# Shaping a minibinder against an HTH iclR-type domain-containing protein

We start with a helical minibinder of 80 residues that has no reliably predicted position on its target, an HTH iclR-type domain-containing protein. Every structure here, and every gain, loss or lack of change, is estimated by computation rather than measured.

The target, possibly one domain of the full protein: MAEKKYNSSSQERGYRVLLLLAGHEFDGLAPGQLAEALKTNPSNITRDLRVLQEVGLAEPLPTDQRRWRLGPKLIQVATQFQQSLTEIKRRADEVQQRYTRTPS

The starting binder: SSAEIAFLLALIIFLRQLMKLAERADPNDPKQQKLIKKTKELIQDAGRKGAKGLTKEEMKEELEKILAGLAELEEEIDKN

We compare each candidate with the working design, the best one so far. All replacements are in the binder.

## Leu15Arg

Our first candidate puts arginine in place of Leu15 in helix 1, and it ranks worse. A hydrophobic side chain becomes long and charged, but neither version docks convincingly, so no contacts explain the difference. We keep the starting design.

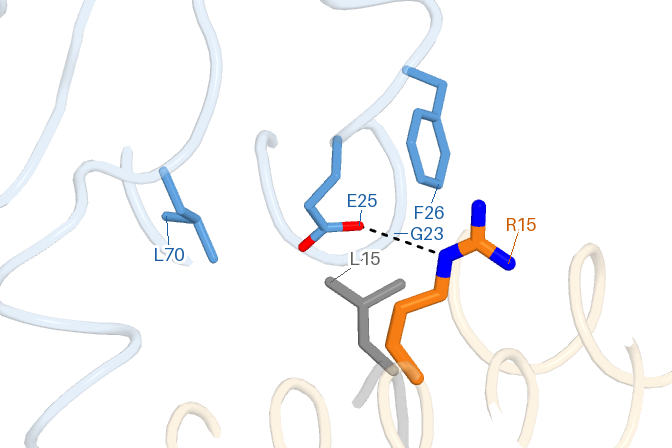
Leu15Arg with target Gly23, Glu25, Phe26 and Leu70, showing the old side chain in gray, the new in orange and target residues in blue. These views use one predicted model apiece and draw its polar contacts as dashes; the discussion ignores those that don't recur across predictions.

## Leu8Phe + Ile13Val + Ala51Ser

With Leu8Phe + Ile13Val in helix 1 and Ala51Ser in helix 2, computed binding goes down. There is still no dependable interface to inspect, and we cannot separate the three effects. We leave these replacements behind.

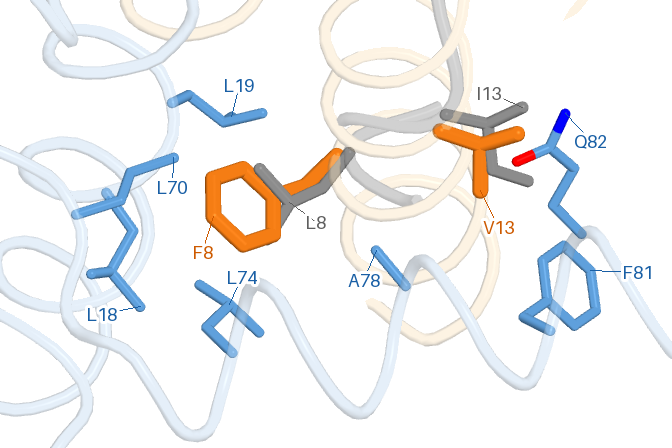
Ile13Val and Leu8Phe with target residues including Leu18, Leu19, Ala78 and Phe81.

## Leu15Thr

Back at position 15, threonine brings a predicted gain, and this candidate becomes the working design. We now have a defined pose, with helix 1 lying across a largely hydrophobic target surface. Thr15 itself only grazes target Gly23. Perhaps a short side chain fits where the longer leucine and arginine get in the way.

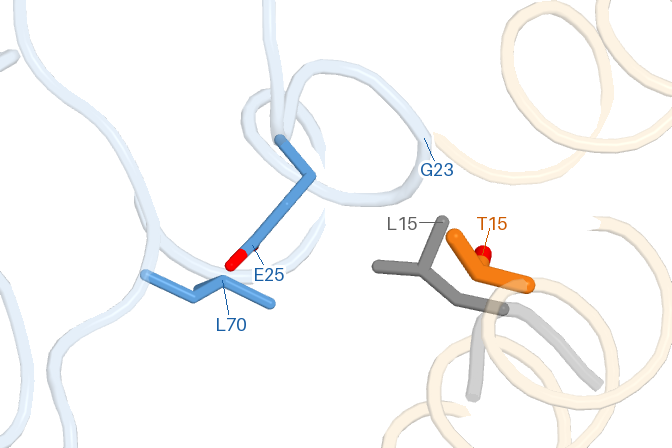
Leu15Thr with target Gly23, Glu25 and Leu70.

## Leu8Trp + Ile12Met + Arg16Leu

These three helix 1 replacements are predicted to be severely damaging. In the working design, binder Leu8 rests against target Leu18 and Leu19, and Ile12 against target Leu70, Leu74 and Ala78. Binder Arg16 meets target Ile75 and hydrogen-bonds to Thr79. The candidate loses that defined pose. Tryptophan may be too bulky, though any of the three could contribute.

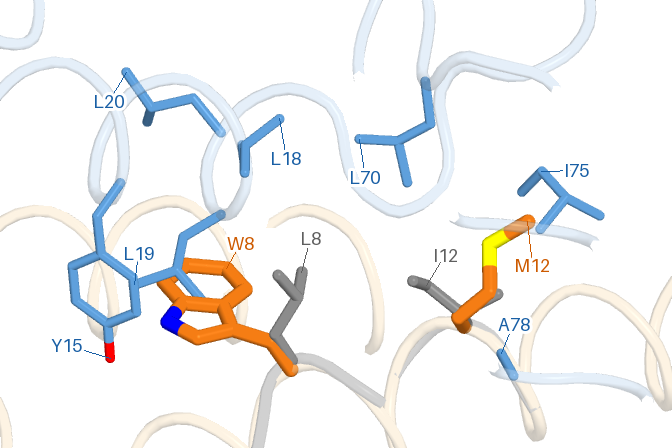
Leu8Trp and Ile12Met laid onto the earlier design's pose, with target residues including Leu18, Leu19, Leu70 and Ala78.

## Phe7Met + Leu8Gln + Arg16Leu

This combination ranks far worse and cannot be placed with confidence. It removes binder Phe7, which leans on target Leu19, along with the Leu8 and Arg16 side chains we just met. Polar glutamine is plausibly a poor partner for the target's leucines, but its effect is not isolated.

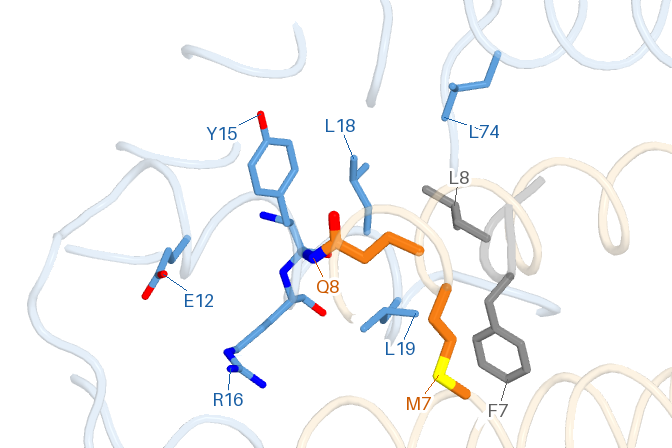
Leu8Gln and Phe7Met with target residues including Tyr15, Leu18 and Leu19.

## Leu9Val + Leu11Asn + Ala51Ser

Here we get a large predicted loss. Beforehand, binder Leu9 covers target Ala78, and Leu11 covers target Ala22. Binder Ala51 nestles against target Arg16 and Leu20, with a backbone hydrogen bond to that arginine. Afterward, no reliable pose remains. Shortening one leucine and making the other polar may strip away useful hydrophobic contact.

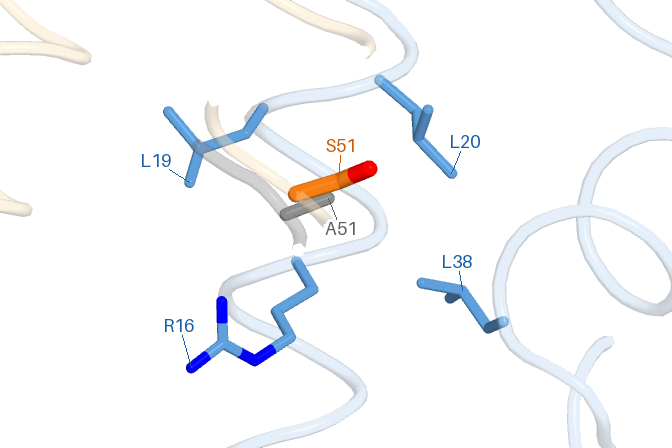
Ala51Ser with target Arg16, Leu19, Leu20 and Leu38.

## Leu8Phe

Now Leu8Phe comes alone, and computed binding goes down sharply. Leucine sits against target Leu18 and Leu19, whereas with phenylalanine the binder has no settled position. This time we can blame one replacement. Since both side chains are hydrophobic, I infer that shape matters: a rigid ring may not fit where a branched leucine does.

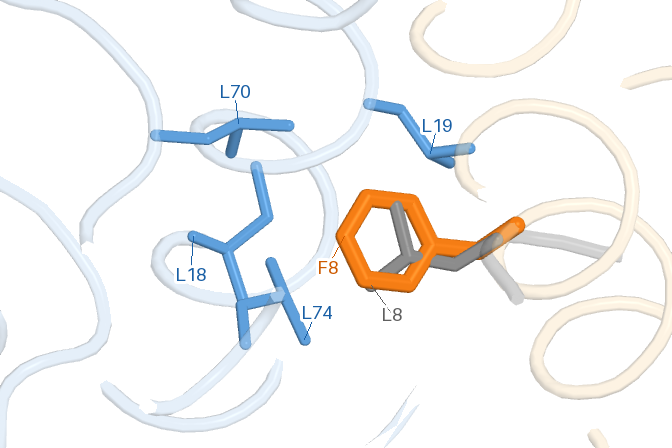
Leu8Phe with target Leu18, Leu19, Leu70 and Leu74.

## Leu9Ala + Ile13Met + Gly47Asp

Together these rank far worse, and the pose becomes uncertain. In the working design, Leu9 meets target Ala78, Ile13 meets target Ala78, Phe81 and Gln82, and Gly47 in helix 2 brushes target Leu19 and Leu20. Trimming Leu9 could cost packing, and aspartate would bring a charge beside two leucines. We cannot tell which replacement matters most.

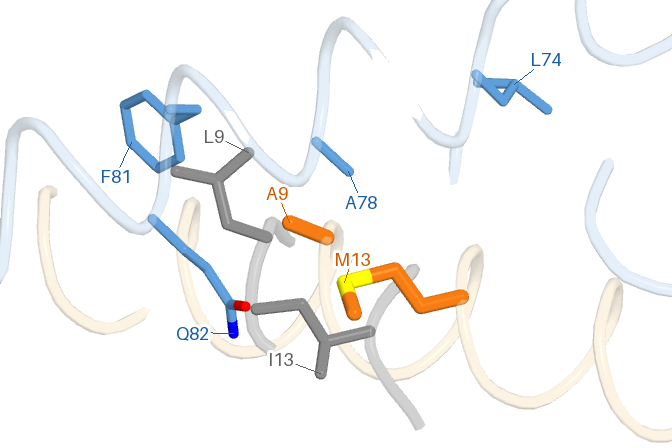
Ile13Met and Leu9Ala with target Leu74, Ala78, Phe81 and Gln82.

## Leu8Val + Met19Gln + Ala51Val

A large predicted loss follows from this trio, again without a trustworthy pose. Binder Met19, in helix 1, had lain against target Glu25 and Phe26, and glutamine may suit that aromatic neighbor less well. Valine might also fall short of the target's leucines from position 8, or crowd target Arg16 and Leu20 from position 51.

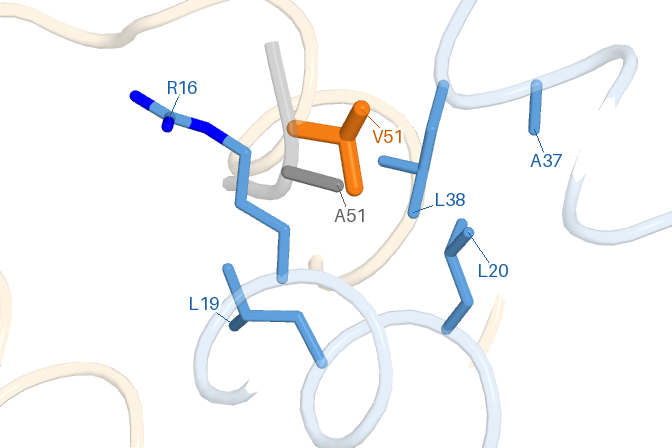
Ala51Val with target residues including Arg16, Leu19 and Leu20.

## Ile13Thr + Arg16His + Ala51Ser

This set is predicted to be tolerated, ranking about the same. Binder Thr13 keeps target Gln82 but gives up Ala78 and Phe81. Binder His16 touches target Ile75 and Thr79 without the earlier hydrogen bond, and Ser51 preserves alanine's contacts. Elsewhere, binder Ile12 loses target Leu70. These three positions appear to have some latitude, but the working design still carries only Leu15Thr.

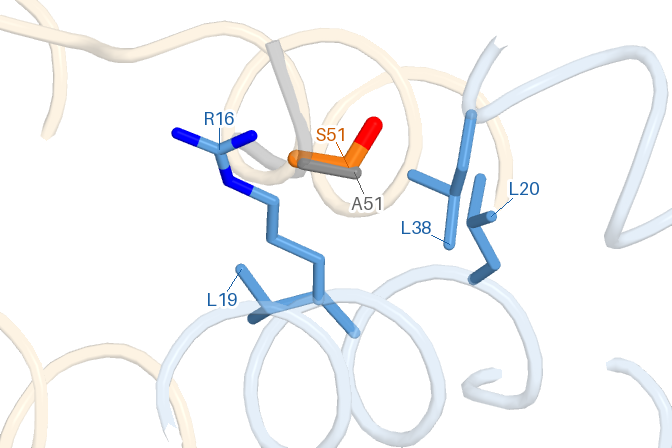
Ala51Ser alongside target Arg16, Leu19, Leu20 and Leu38.

## Glu4Met + Ile5Met + Leu11Tyr

Computed binding goes down steeply with these replacements. Binder Glu4, in the opening loop, and Ile5, in helix 1, had both touched target Tyr15, with Glu4 adding a backbone hydrogen bond. The candidate has no clear placement. Tyrosine may be too large for Leu11's spot against target Ala22, although the methionines could also be responsible.

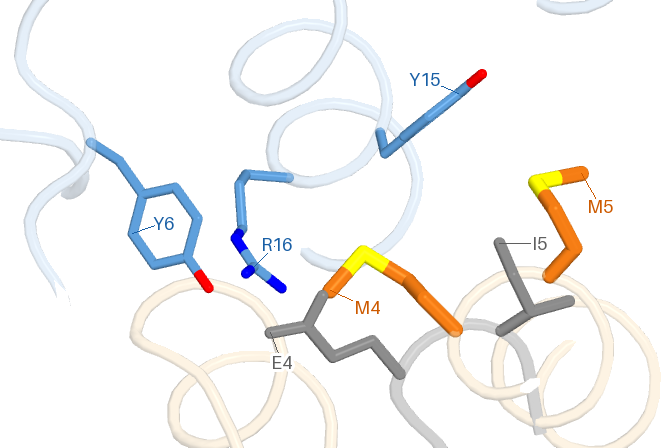
Glu4Met and Ile5Met with target Tyr6, Tyr15 and Arg16.

## Ala10Phe

Replacing Ala10 in helix 1 with phenylalanine is predicted to be strongly advantageous. Alanine makes no lasting contact with the target, while the new ring reaches target Phe81 and Leu85. The likely benefit is that it buries hydrophobic surface beyond the reach of a methyl group. Phe10 joins Thr15 in the working design.

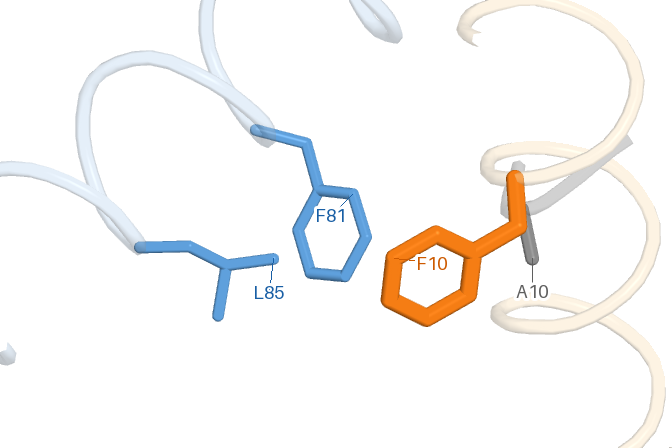
Ala10Phe with target Phe81 and Leu85.

## Glu4Asp + Ile5Pro + Phe14Tyr

This candidate ranks better, and we carry all three replacements forward. Binder Asp4 keeps the backbone hydrogen bond to target Tyr15 but stops packing against it, while binder Ala3 now settles against that tyrosine. Position 5 only skims it, before and after, and position 14 in helix 1 has no persistent target contact either way. Proline often suits the start of a helix and may help arrange this end, but no single replacement can take the credit.

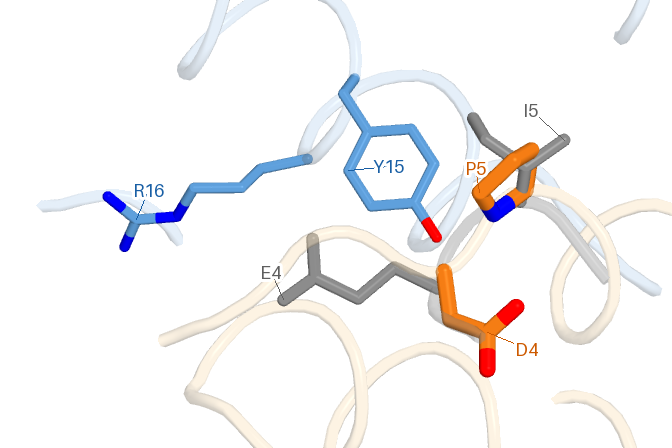
Glu4Asp and Ile5Pro with target Tyr15 and Arg16.

## Leu9Trp

Tryptophan at position 9 gives a large predicted loss. Binder Leu9 by now touches target Ala78 and Phe81, whereas tryptophan touches Val77 and Ala78. Next door, binder Phe10 loses both target Phe81 and Leu85. The bigger ring seems to find room at its neighbor's expense, so we keep leucine.

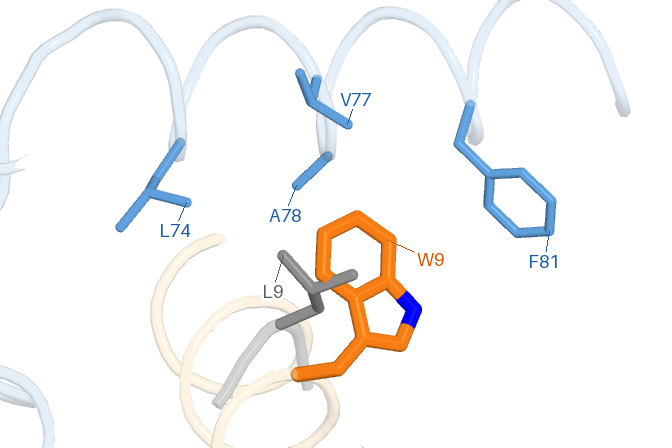
Leu9Trp with target Leu74, Val77, Ala78 and Phe81.

## Glu61Ala

Glu61Ala, in helix 3, leaves computed binding essentially unchanged. Neither side chain engages the target consistently, which probably explains why removing the charge matters little. The working design keeps Glu61.

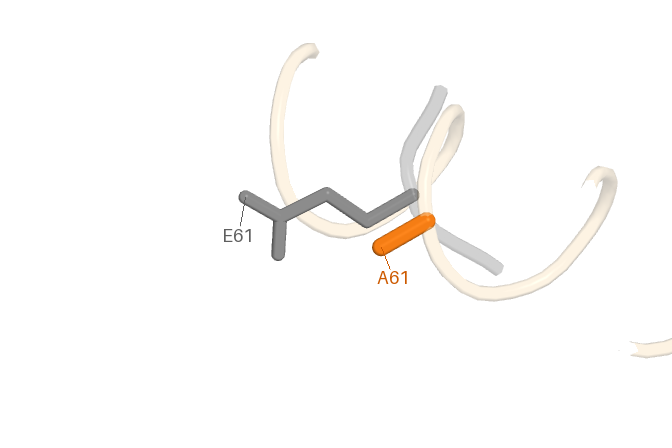
Glu61Ala, with no target residue near enough to draw.

## Glu72Lys

Reversing a helix 3 charge with Glu72Lys is predicted to be tolerated, with no clear gain. Neither residue holds a target contact. Elsewhere, binder Arg16 picks up the hydrogen bond to target Thr79 that we saw in an earlier design, without evident benefit. We keep Glu72.

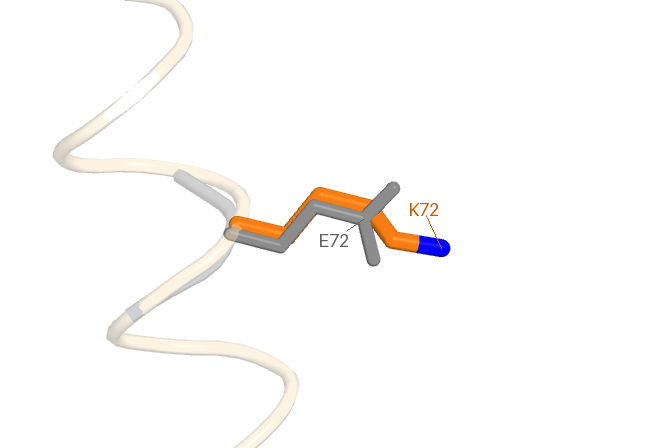
Glu72Lys, with no target residue within drawing range.

## What this target wants from a binder

The best design overall carries Glu4Asp + Ile5Pro + Ala10Phe + Phe14Tyr + Leu15Thr. It ranks far better than the start and has a confidently predicted interface.

Its sequence: SSADPAFLLFLIIYTRQLMKLAERADPNDPKQQKLIKKTKELIQDAGRKGAKGLTKEEMKEELEKILAGLAELEEEIDKN

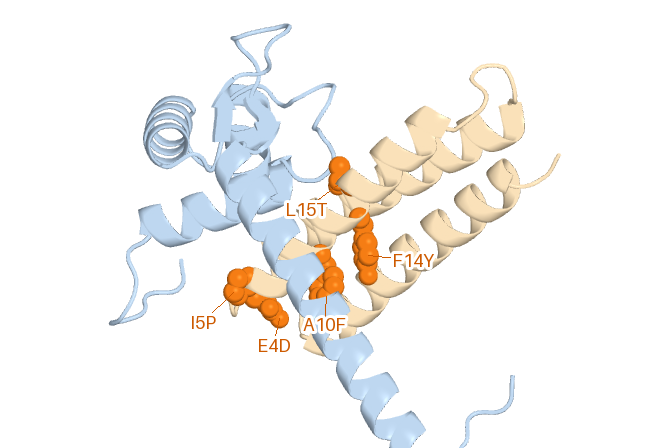
The whole final complex, with the target pale blue, the binder pale orange and side chains that differ from the start as orange spheres.

The predictions favor a hydrophobic face on helix 1. Binder Phe7, Leu8 and Leu11 together cover target Tyr15, Leu18, Leu19 and Ala22. Binder Leu9, Phe10, Ile12 and Ile13 cover the target patch running from Leu70 to Leu85. Farther along, binder Arg16 meets target Ile75, and Met19 meets target Glu25 and Phe26.

Around that face, binder Ala3 and Asp4 hold target Tyr15. From helix 2, Ile43 touches target Ala22, Gln44 hydrogen-bonds to the backbone of target Gly23, Arg48 rests on target Leu20, and the small Ala51 fits against target Arg16 and Leu20.

The clearest predicted preferences come from single replacements in the binder: leucine at 8 and 9, phenylalanine at 10 and a compact threonine at 15. Positions 13, 16 and 51 accept one set of polar replacements, and the two helix 3 sites tried appear indifferent. The predictions argue against arginine at 15, large rings at 8 or 9 and, more tentatively, polar side chains at 8, 11, 19 or 47, which were tried only in combinations. They favor adding bulk where it reaches uncovered hydrophobic surface, while preserving the leucines that already fit.